User: What surface does this minibinder cover on Trafficking protein particle complex subunit 2?

Target: MNSFFVMVGSDDTLLFENQVINNGKAASLASVGLSSGMDKADQKDVLTHFVLFSALDVVDEEMWRTQNMFLRKVDKFEEWEVSAFVTAGNIRFLILHDARNDDGIRTFFTRVYDLYMKMALNPFYKLNSPITSPSFAAKVRALADEHL

Starting binder: MGRAEEYARDLRRRIAERPGSAPAIEAFLRELLELPRSGNLRGYFEFAYEFLRFLGSENAEPWYEARR

Predicted complex (target, then binder):
């Protein structure tokens, strides 16, 4: 499963991003009709951010329509789908993925939320600041390997 | 279809209508690459997308200057 995972703060700050599994097809700005001098890795990153942050509009519209924290398939782009998880504190988790695995994605989000809550209890962590802990990143990677 | 596909279709249409807008669109996409550095993601996206929505109109430059 190819996936890109982000966490977005309640103030729309990008808290965390990681490519969770990378066995992916090349993606390029050609999907939006652009010829660019960027290398292919940068084009993939730009397109990935474009898709995920476009989906943030959909997440914010959908989250008040349900009591479920897990929002399955809130957006679709070519072969990719976006799923989301919205916490009570309005932290939004988004994952761009190319395979159906609703149960695995739900479990992944729930376990990452547990990690987030433990990290956010640290009195030195400022709410809505970027998450730069290598330990957090390693744990998210391990959860992705287990559940996705 | 989905929101990202709608935005992508809008971008392709604007490029075809106004080929000179491609540098502004690329600059917006390069800002998306730089967003993780503590910028407000919604603010960047909304500003750049609003700019792209006006690229094909006679008011695009006045609108852009008013918001700088």
């Amino acid at each position: 499963m190819n996936s890109f995972f982000v966490m977005v703060g309640s103030d729309d700050t990008l808290l965390f991003e990681n490519q969770v599994i990378n066995n992916g097809k090349a993606a390029s700005l050609a999907s939006v009709g652009l010829s660019s001098g960027m290398d292919k890795a940068d084009q993939k990153d730009v397109l990935t951010h474009f898709v995920l942050f476009s989906a943030l509009d959909v997440v914010d519209e959908e989250m008040w329509r349900t009591q479920n924290m897990f929002l399955r398939k809130v957006d679709k782009f070519e072969e990719w789908e976006v799923s989301a998880f919205v916490t009570a504190g309005n932290i939004r988790f988004l994952i761009l993925h190319d395979a159906r695995n609703d149960d695995g994605i739900r479990t992944f989000f729930t376990r990452v939320y547990d990690l987030y809550m433990k990290m956010a209890l640290n009195p030195f962590y400022k709410l809505n600041s970027p998450i730069t802990s290598p330990s957090f990143a390693a744990k998210v990677r391990a959860l992705a390997d287990e559940h996705l | 279809m989905g929101r990202a596909e709608e935005y992508a279709r809008d971008l392709r249409r604007r490029i075809a209508e106004r080929p000179g807008s491609a540098p502004a669109i690329e600059a917006f996409l390069r800002e998306l690459l730089e967003l993780p550095r503590s910028g407000n993601l919604r603010g960047y996206f909304e500003f750049a997308y609003e700019f792209l929505r006006f690229l094909g109109s006679e008011n695009a430059e006045p609108w852009y200057e008013a918001r700088r």

Expert: It covers a largely hydrophobic helical face around target Val46, Phe50 and Phe53. Target Val32, Leu34 and Phe77 flank it, and Asp12, Asp57 and Asp60 form an acidic edge. All structures and outcomes here are computed predictions, not laboratory measurements. Each candidate is compared with the template, the best design so far.

User: What does I25W do? Binder Ile25, in helix 2, rests against target Leu34.

Expert: It ranks worse, and the binder has no reliable placement. Tryptophan may be too bulky for this spot.

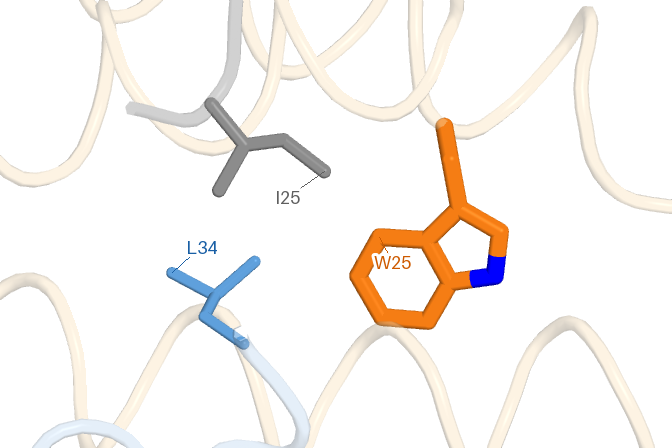
I25W near target Leu34, overlaid on the template's pose, with the old side chain gray, the new one orange and target residues blue. These views use one predicted model apiece and draw its polar contacts as dashes; a bond that most other predictions lack is treated as absent in the text.

User: And L11Q? Binder Leu11, in helix 1, contacts target Phe50.

Expert: The modelled interaction gets weaker, leaving the pose uncertain. A polar amide probably suits that aromatic surface less well than leucine.

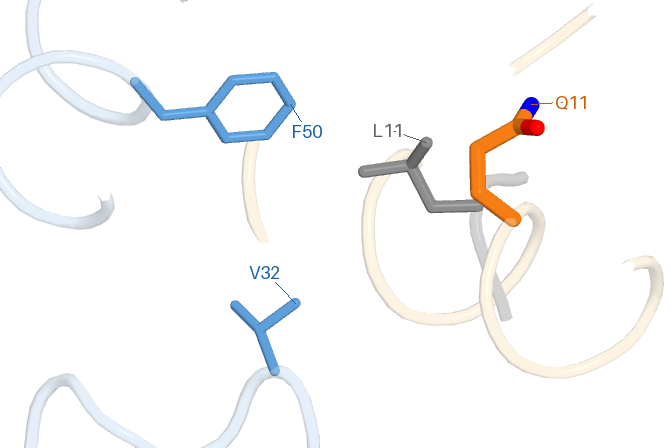
L11Q with target Val32 and Phe50.

User: What about L11M+E26A+R30W? Besides Leu11, this alters helix 2, where Glu26 hydrogen-bonds to target Ser36 and Arg30 lies against target Met38.

Expert: The combination is predicted to be damaging, with no dependable pose. Alanine cannot make that side-chain hydrogen bond, but any of the changes could be responsible.

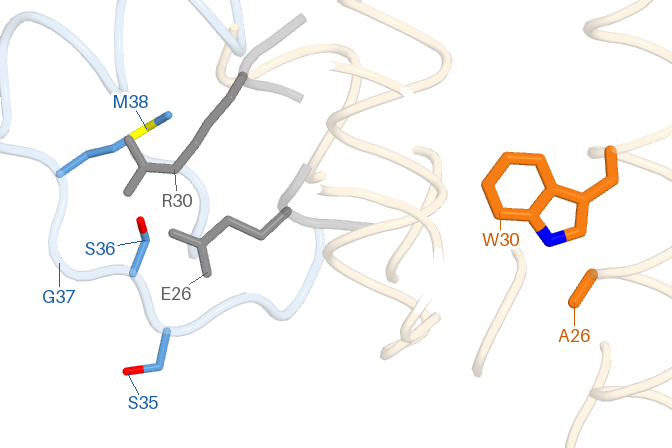
R30W and E26A, overlaid on the template's pose, near target Ser36 and Met38.

User: How does A4Y+E26A+L41F fare? Binder Ala4, in helix 1, touches target Val51 and Phe77, and its backbone bonds to Asp75. Glu26 bonds to target Ser36. Leu41, in helix 3, meets target Leu14 and Phe53 and shares a backbone hydrogen bond with Asp12.

Expert: This candidate ranks lower and finds no convincing position. The larger rings might crowd the interface, though their effects cannot be separated from that of E26A.

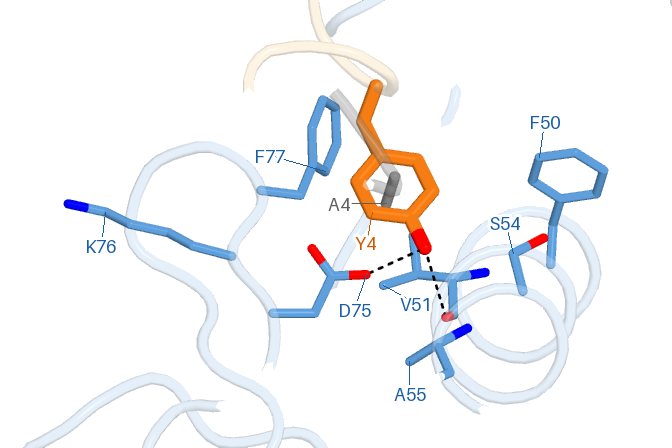
A4Y with target Val51, Asp75 and Phe77.

User: And A4E alone, at that same contact with target Val51 and Phe77?

Expert: It ranks worse, without a trustworthy pose. Glutamate brings bulk and charge to a hydrophobic spot near target Asp75, which likely suits a small, neutral residue.

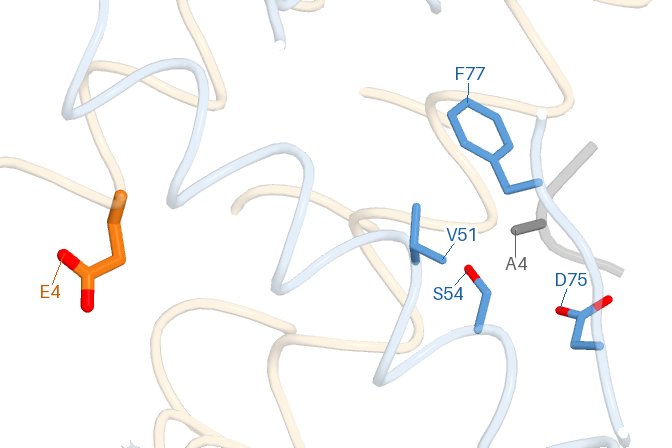
A4E, overlaid on the template's pose, with target Val51, Asp75 and Phe77.

User: What happens with E5V+L32Y+N40Y? Binder Glu5, in helix 1, touches target Phe77 and bonds to the Glu78 backbone. Leu32, in helix 2, contacts target His49 and Phe50, with a backbone bond to His49. The loop residue Asn40 touches target Asp12 and bonds to the Asp11 backbone.

Expert: The modelled interaction weakens, and the binder's placement is unresolved. Tyrosine may fit poorly against target Phe50, but no change is isolated.

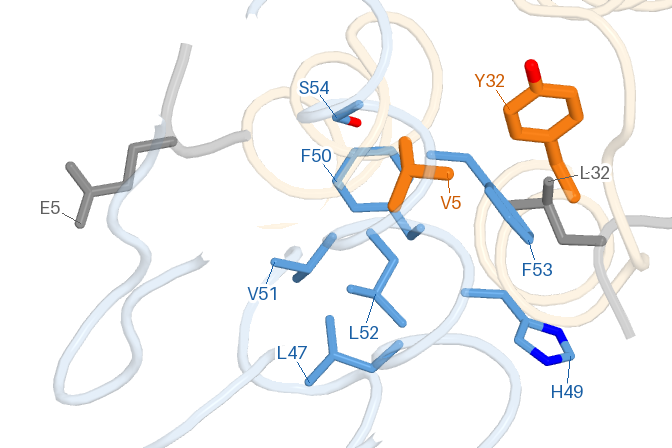
L32Y and E5V, overlaid on the template's pose, with target His49 and Phe50.

User: What of R3L+L41Q? Binder Arg3, in helix 1, forms a salt bridge with target Glu61, touches Val58 and bonds through its backbone to Asp75. Leu41 sits on target Leu14 and Phe53.

Expert: The pair ranks lower, with no credible pose. Losing a charge pair or making a hydrophobic contact polar could each explain it.

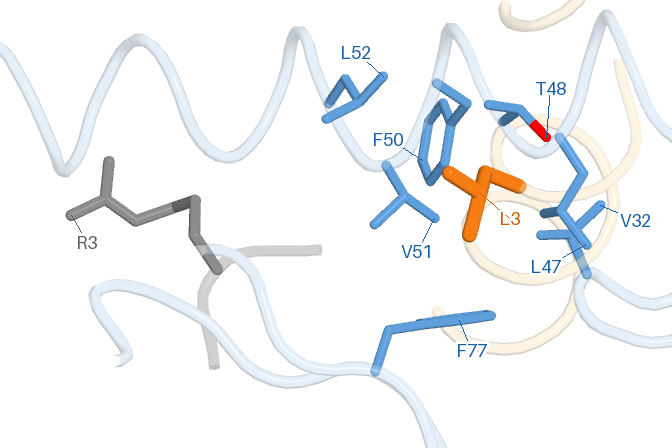
R3L, overlaid on the template's pose, with target Phe50, Val51 and Phe77.

User: And M1E+L41D+R42D? Binder Met1 only grazes target Lys76, and Leu41 has the contacts just described. Arg42, in helix 3, touches target Leu56 and forms salt bridges with Asp12, Asp57 and Asp60, close to Arg92.

Expert: These changes are predicted to be damaging, and no firm pose emerges. Aspartates facing an acidic patch are plausibly repelled, although the individual effects are unknown.

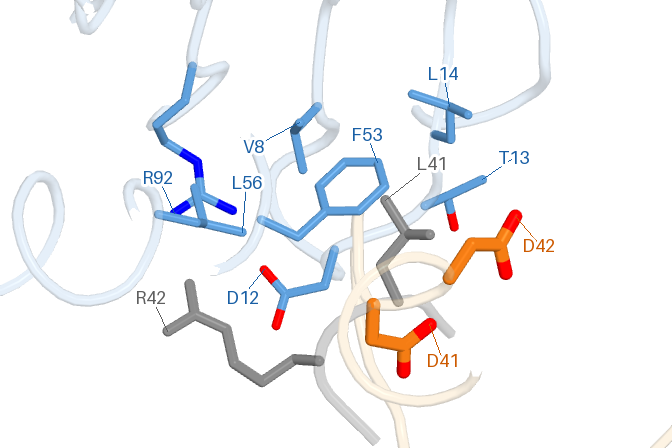
R42D and L41D, overlaid on the template's pose, with target Asp12, Leu14, Phe53 and Leu56.

User: How about E5K+L32V? Binder Glu5 meets target Phe77 and Glu78, while Leu32 meets target His49 and Phe50.

Expert: It ranks worse, and its position is doubtful. Valine is shorter and less suited to a helix, while lysine reverses a charge near target Lys76. Either might matter.

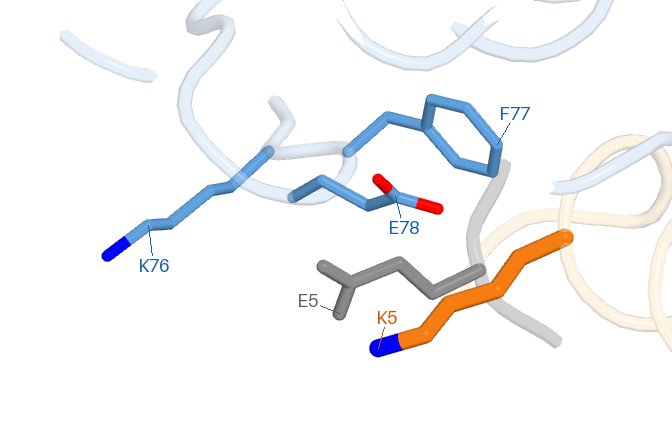
E5K with target Lys76, Phe77 and Glu78.

User: What does M1W+G2D+F45H do? Binder Met1 and Gly2 brush target Lys76, Gly2 also skims Asp75, and Phe45, in helix 3, lies against target Phe50 and Ser54.

Expert: The modelled interaction gets weaker, with no reliable arrangement. Histidine offers less hydrophobic surface, and the new aspartate could repel target Asp75, but the cause stays open.

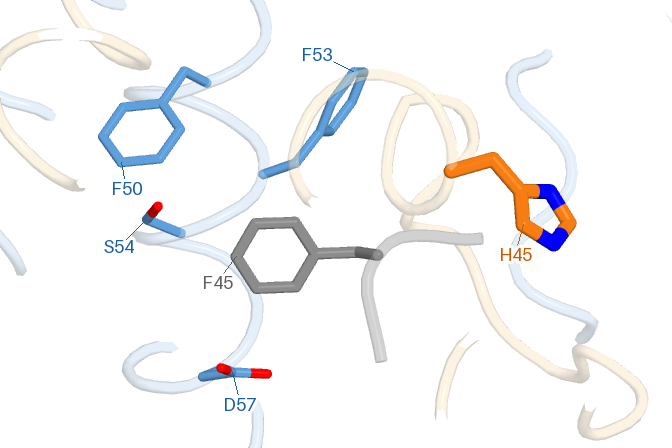
F45H, overlaid on the template's pose, with target Phe50 and Ser54.

User: And M1D alone, replacing the binder's terminal methionine and its slight contact with target Lys76?

Expert: It ranks lower, and the pose is uncertain. So marginal a contact does not explain that result.

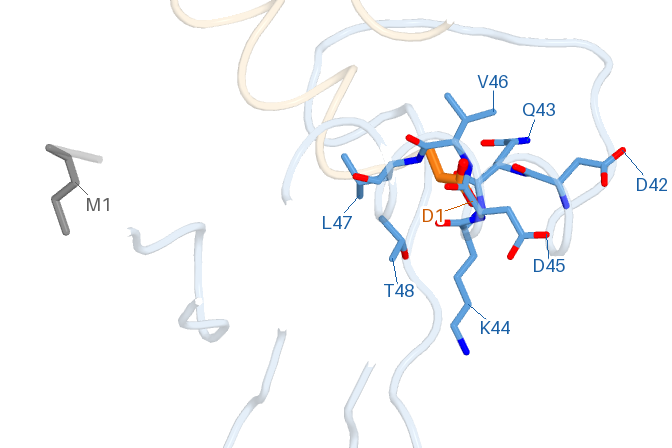
M1D, overlaid on the template's pose, with target residues Asp42 through Thr48.

User: What about R30E+N40G+L41F? Binder Arg30 touches target Met38, Asn40 meets target Asp11 and Asp12, and Leu41 lies on target Leu14 and Phe53.

Expert: This set ranks worse and lacks a dependable pose, so the starting design is still the template. Every candidate replacing Leu41 has ranked lower, which hints that leucine fits well, but each carried other changes.

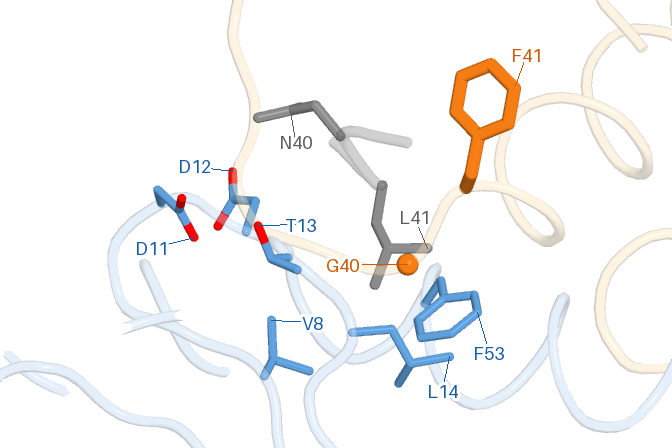
L41F and N40G, overlaid on the template's pose, with target Asp12, Leu14 and Phe53.

User: How does P36A+N40H fare? Binder Pro36, in helix 2, contacts target Leu14 and His49, and Asn40 meets target Asp11 and Asp12.

Expert: It is predicted to be advantageous and becomes the template. Binder Ala36 still touches target His49, while His40 makes no lasting contact. Binder Arg37 gains salt bridges with target Asp42 and Asp45, and Glu26 bonds to the target Gly37 backbone. Binder Tyr7 loses its bond to target Asp57, and Arg42 leaves target Leu56 and Asp60. Removing proline may let helix 2 settle and bring Arg37 into reach, though neither change appears alone.

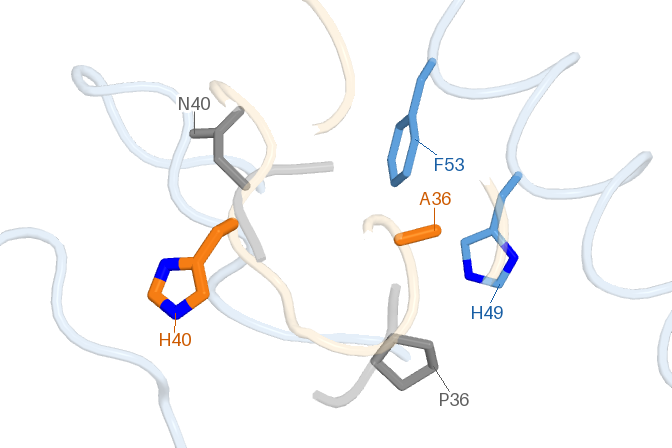
P36A and N40H, with the old binder overlaid on the new pose, near target His49 and Phe53.

User: And H40D+F45R+W63F? Binder His40 has no persistent partner, Phe45 now lies against target Asp12 and Leu56, and Trp63, in helix 4, touches target Ser54 and Asp57.

Expert: This candidate ranks far better and takes over as the template. Binder Arg45 forms salt bridges with target Asp12, Asp57 and Asp60 and touches Leu56, though it sits near the like-charged Arg92. Binder Asp40 makes no consistent contact, and Phe63 keeps only target Asp57.

Elsewhere, binder Tyr44 gains a bond to the target Phe50 backbone, Ala8 meets target Val32 and Arg37 lies against target Asp45, while Leu41 leaves target Asp12 and Leu14. Matching arginine to the acidic cluster is the likeliest reason for the gain, but the credit belongs to the set.

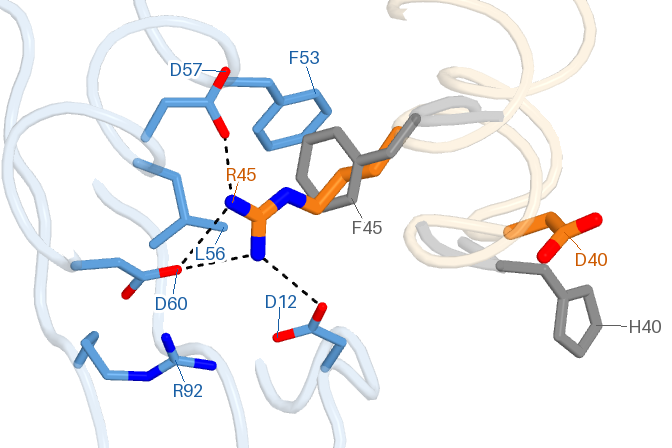
F45R and H40D with target Asp12, Leu56, Asp57, Asp60 and Arg92.

User: What does Y44W do? Binder Tyr44, in helix 3, lies on target Phe50 and Phe53 and has that backbone bond to Phe50.

Expert: The modelled interaction gets stronger, and the change joins the template. Binder Trp44 loses the hydrogen bond but covers target Phe50, Phe53 and Ser54. Binder Tyr7 leaves target Ser54, and Tyr49 leaves target Asp57. The broader ring probably covers this aromatic patch well enough to outweigh those losses.

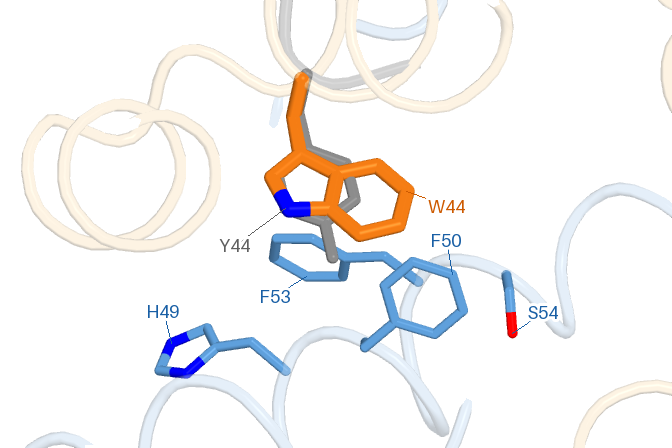
Y44W with target His49, Phe50, Phe53 and Ser54.

User: And I25A, where binder Ile25 still touches target Leu34?

Expert: It is predicted to be tolerated, ranking about the same, so the template keeps isoleucine. Binder Ala25 has no lasting contact. Binder Glu5 gains target Lys76 and Arg45 rests against target Asp12, while Arg42 loses a bond to target Thr13 and Phe63 leaves target Asp57. Ile25 seems to contribute little, so tryptophan's problem on the earlier template was probably its bulk.

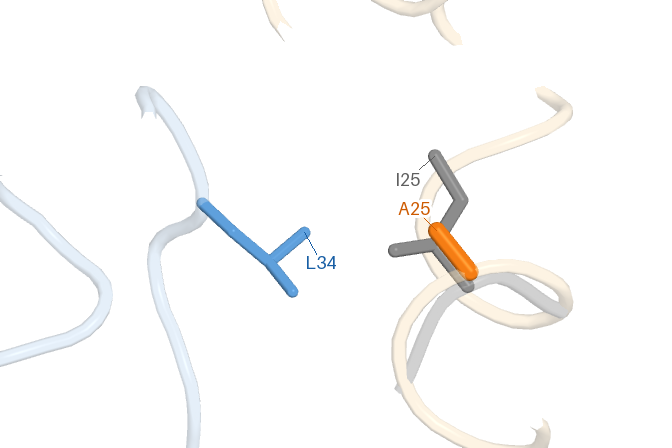
I25A with target Leu34.

User: Which design comes out best, and what does this target want from a binder?

Expert: The best carries P36A+N40D+Y44W+F45R+W63F. It ranks far better than the start, and its interface is confidently predicted.

Final binder: MGRAEEYARDLRRRIAERPGSAPAIEAFLRELLELARSGDLRGWREFAYEFLRFLGSENAEPFYEARR

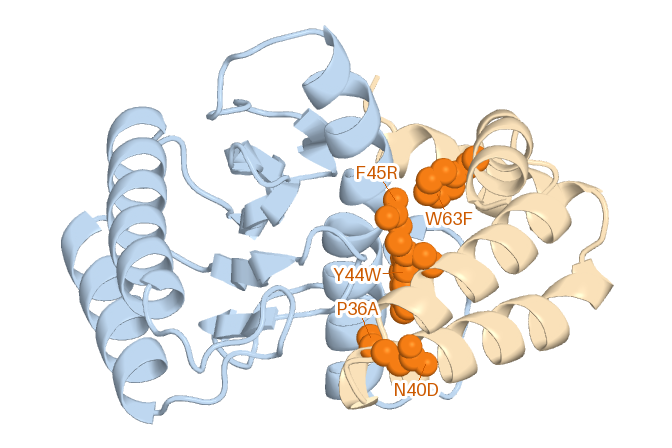
The final complex, with the target pale blue, the binder pale orange and side chains that differ from the start as orange spheres.

The predictions favor a hydrophobic center bordered by positive charges. On the binder, Trp44 supplies a broad ring over target Phe50 and Phe53, supported by Tyr7, Leu32, Leu41 and Phe51. Small Ala4 fits against target Val51 and Phe77, and nonpolar Leu11 meets target Val32.

Binder arginines match the target's acids: Arg45 pairs with Asp12, Asp57 and Asp60, Arg37 with Asp42 and Asp45, Arg42 with Asp11, and Arg3 with Glu61. Alanine at binder position 36 is also favored, although none of these arginines or that alanine is assessed alone.

Single changes argue against tryptophan at binder position 25, glutamine at 11, glutamate at 4 and, for unclear reasons, aspartate at 1. More tentatively, the predictions disfavor replacing binder Leu32 or Leu41, or pointing acidic side chains at the target's aspartate cluster.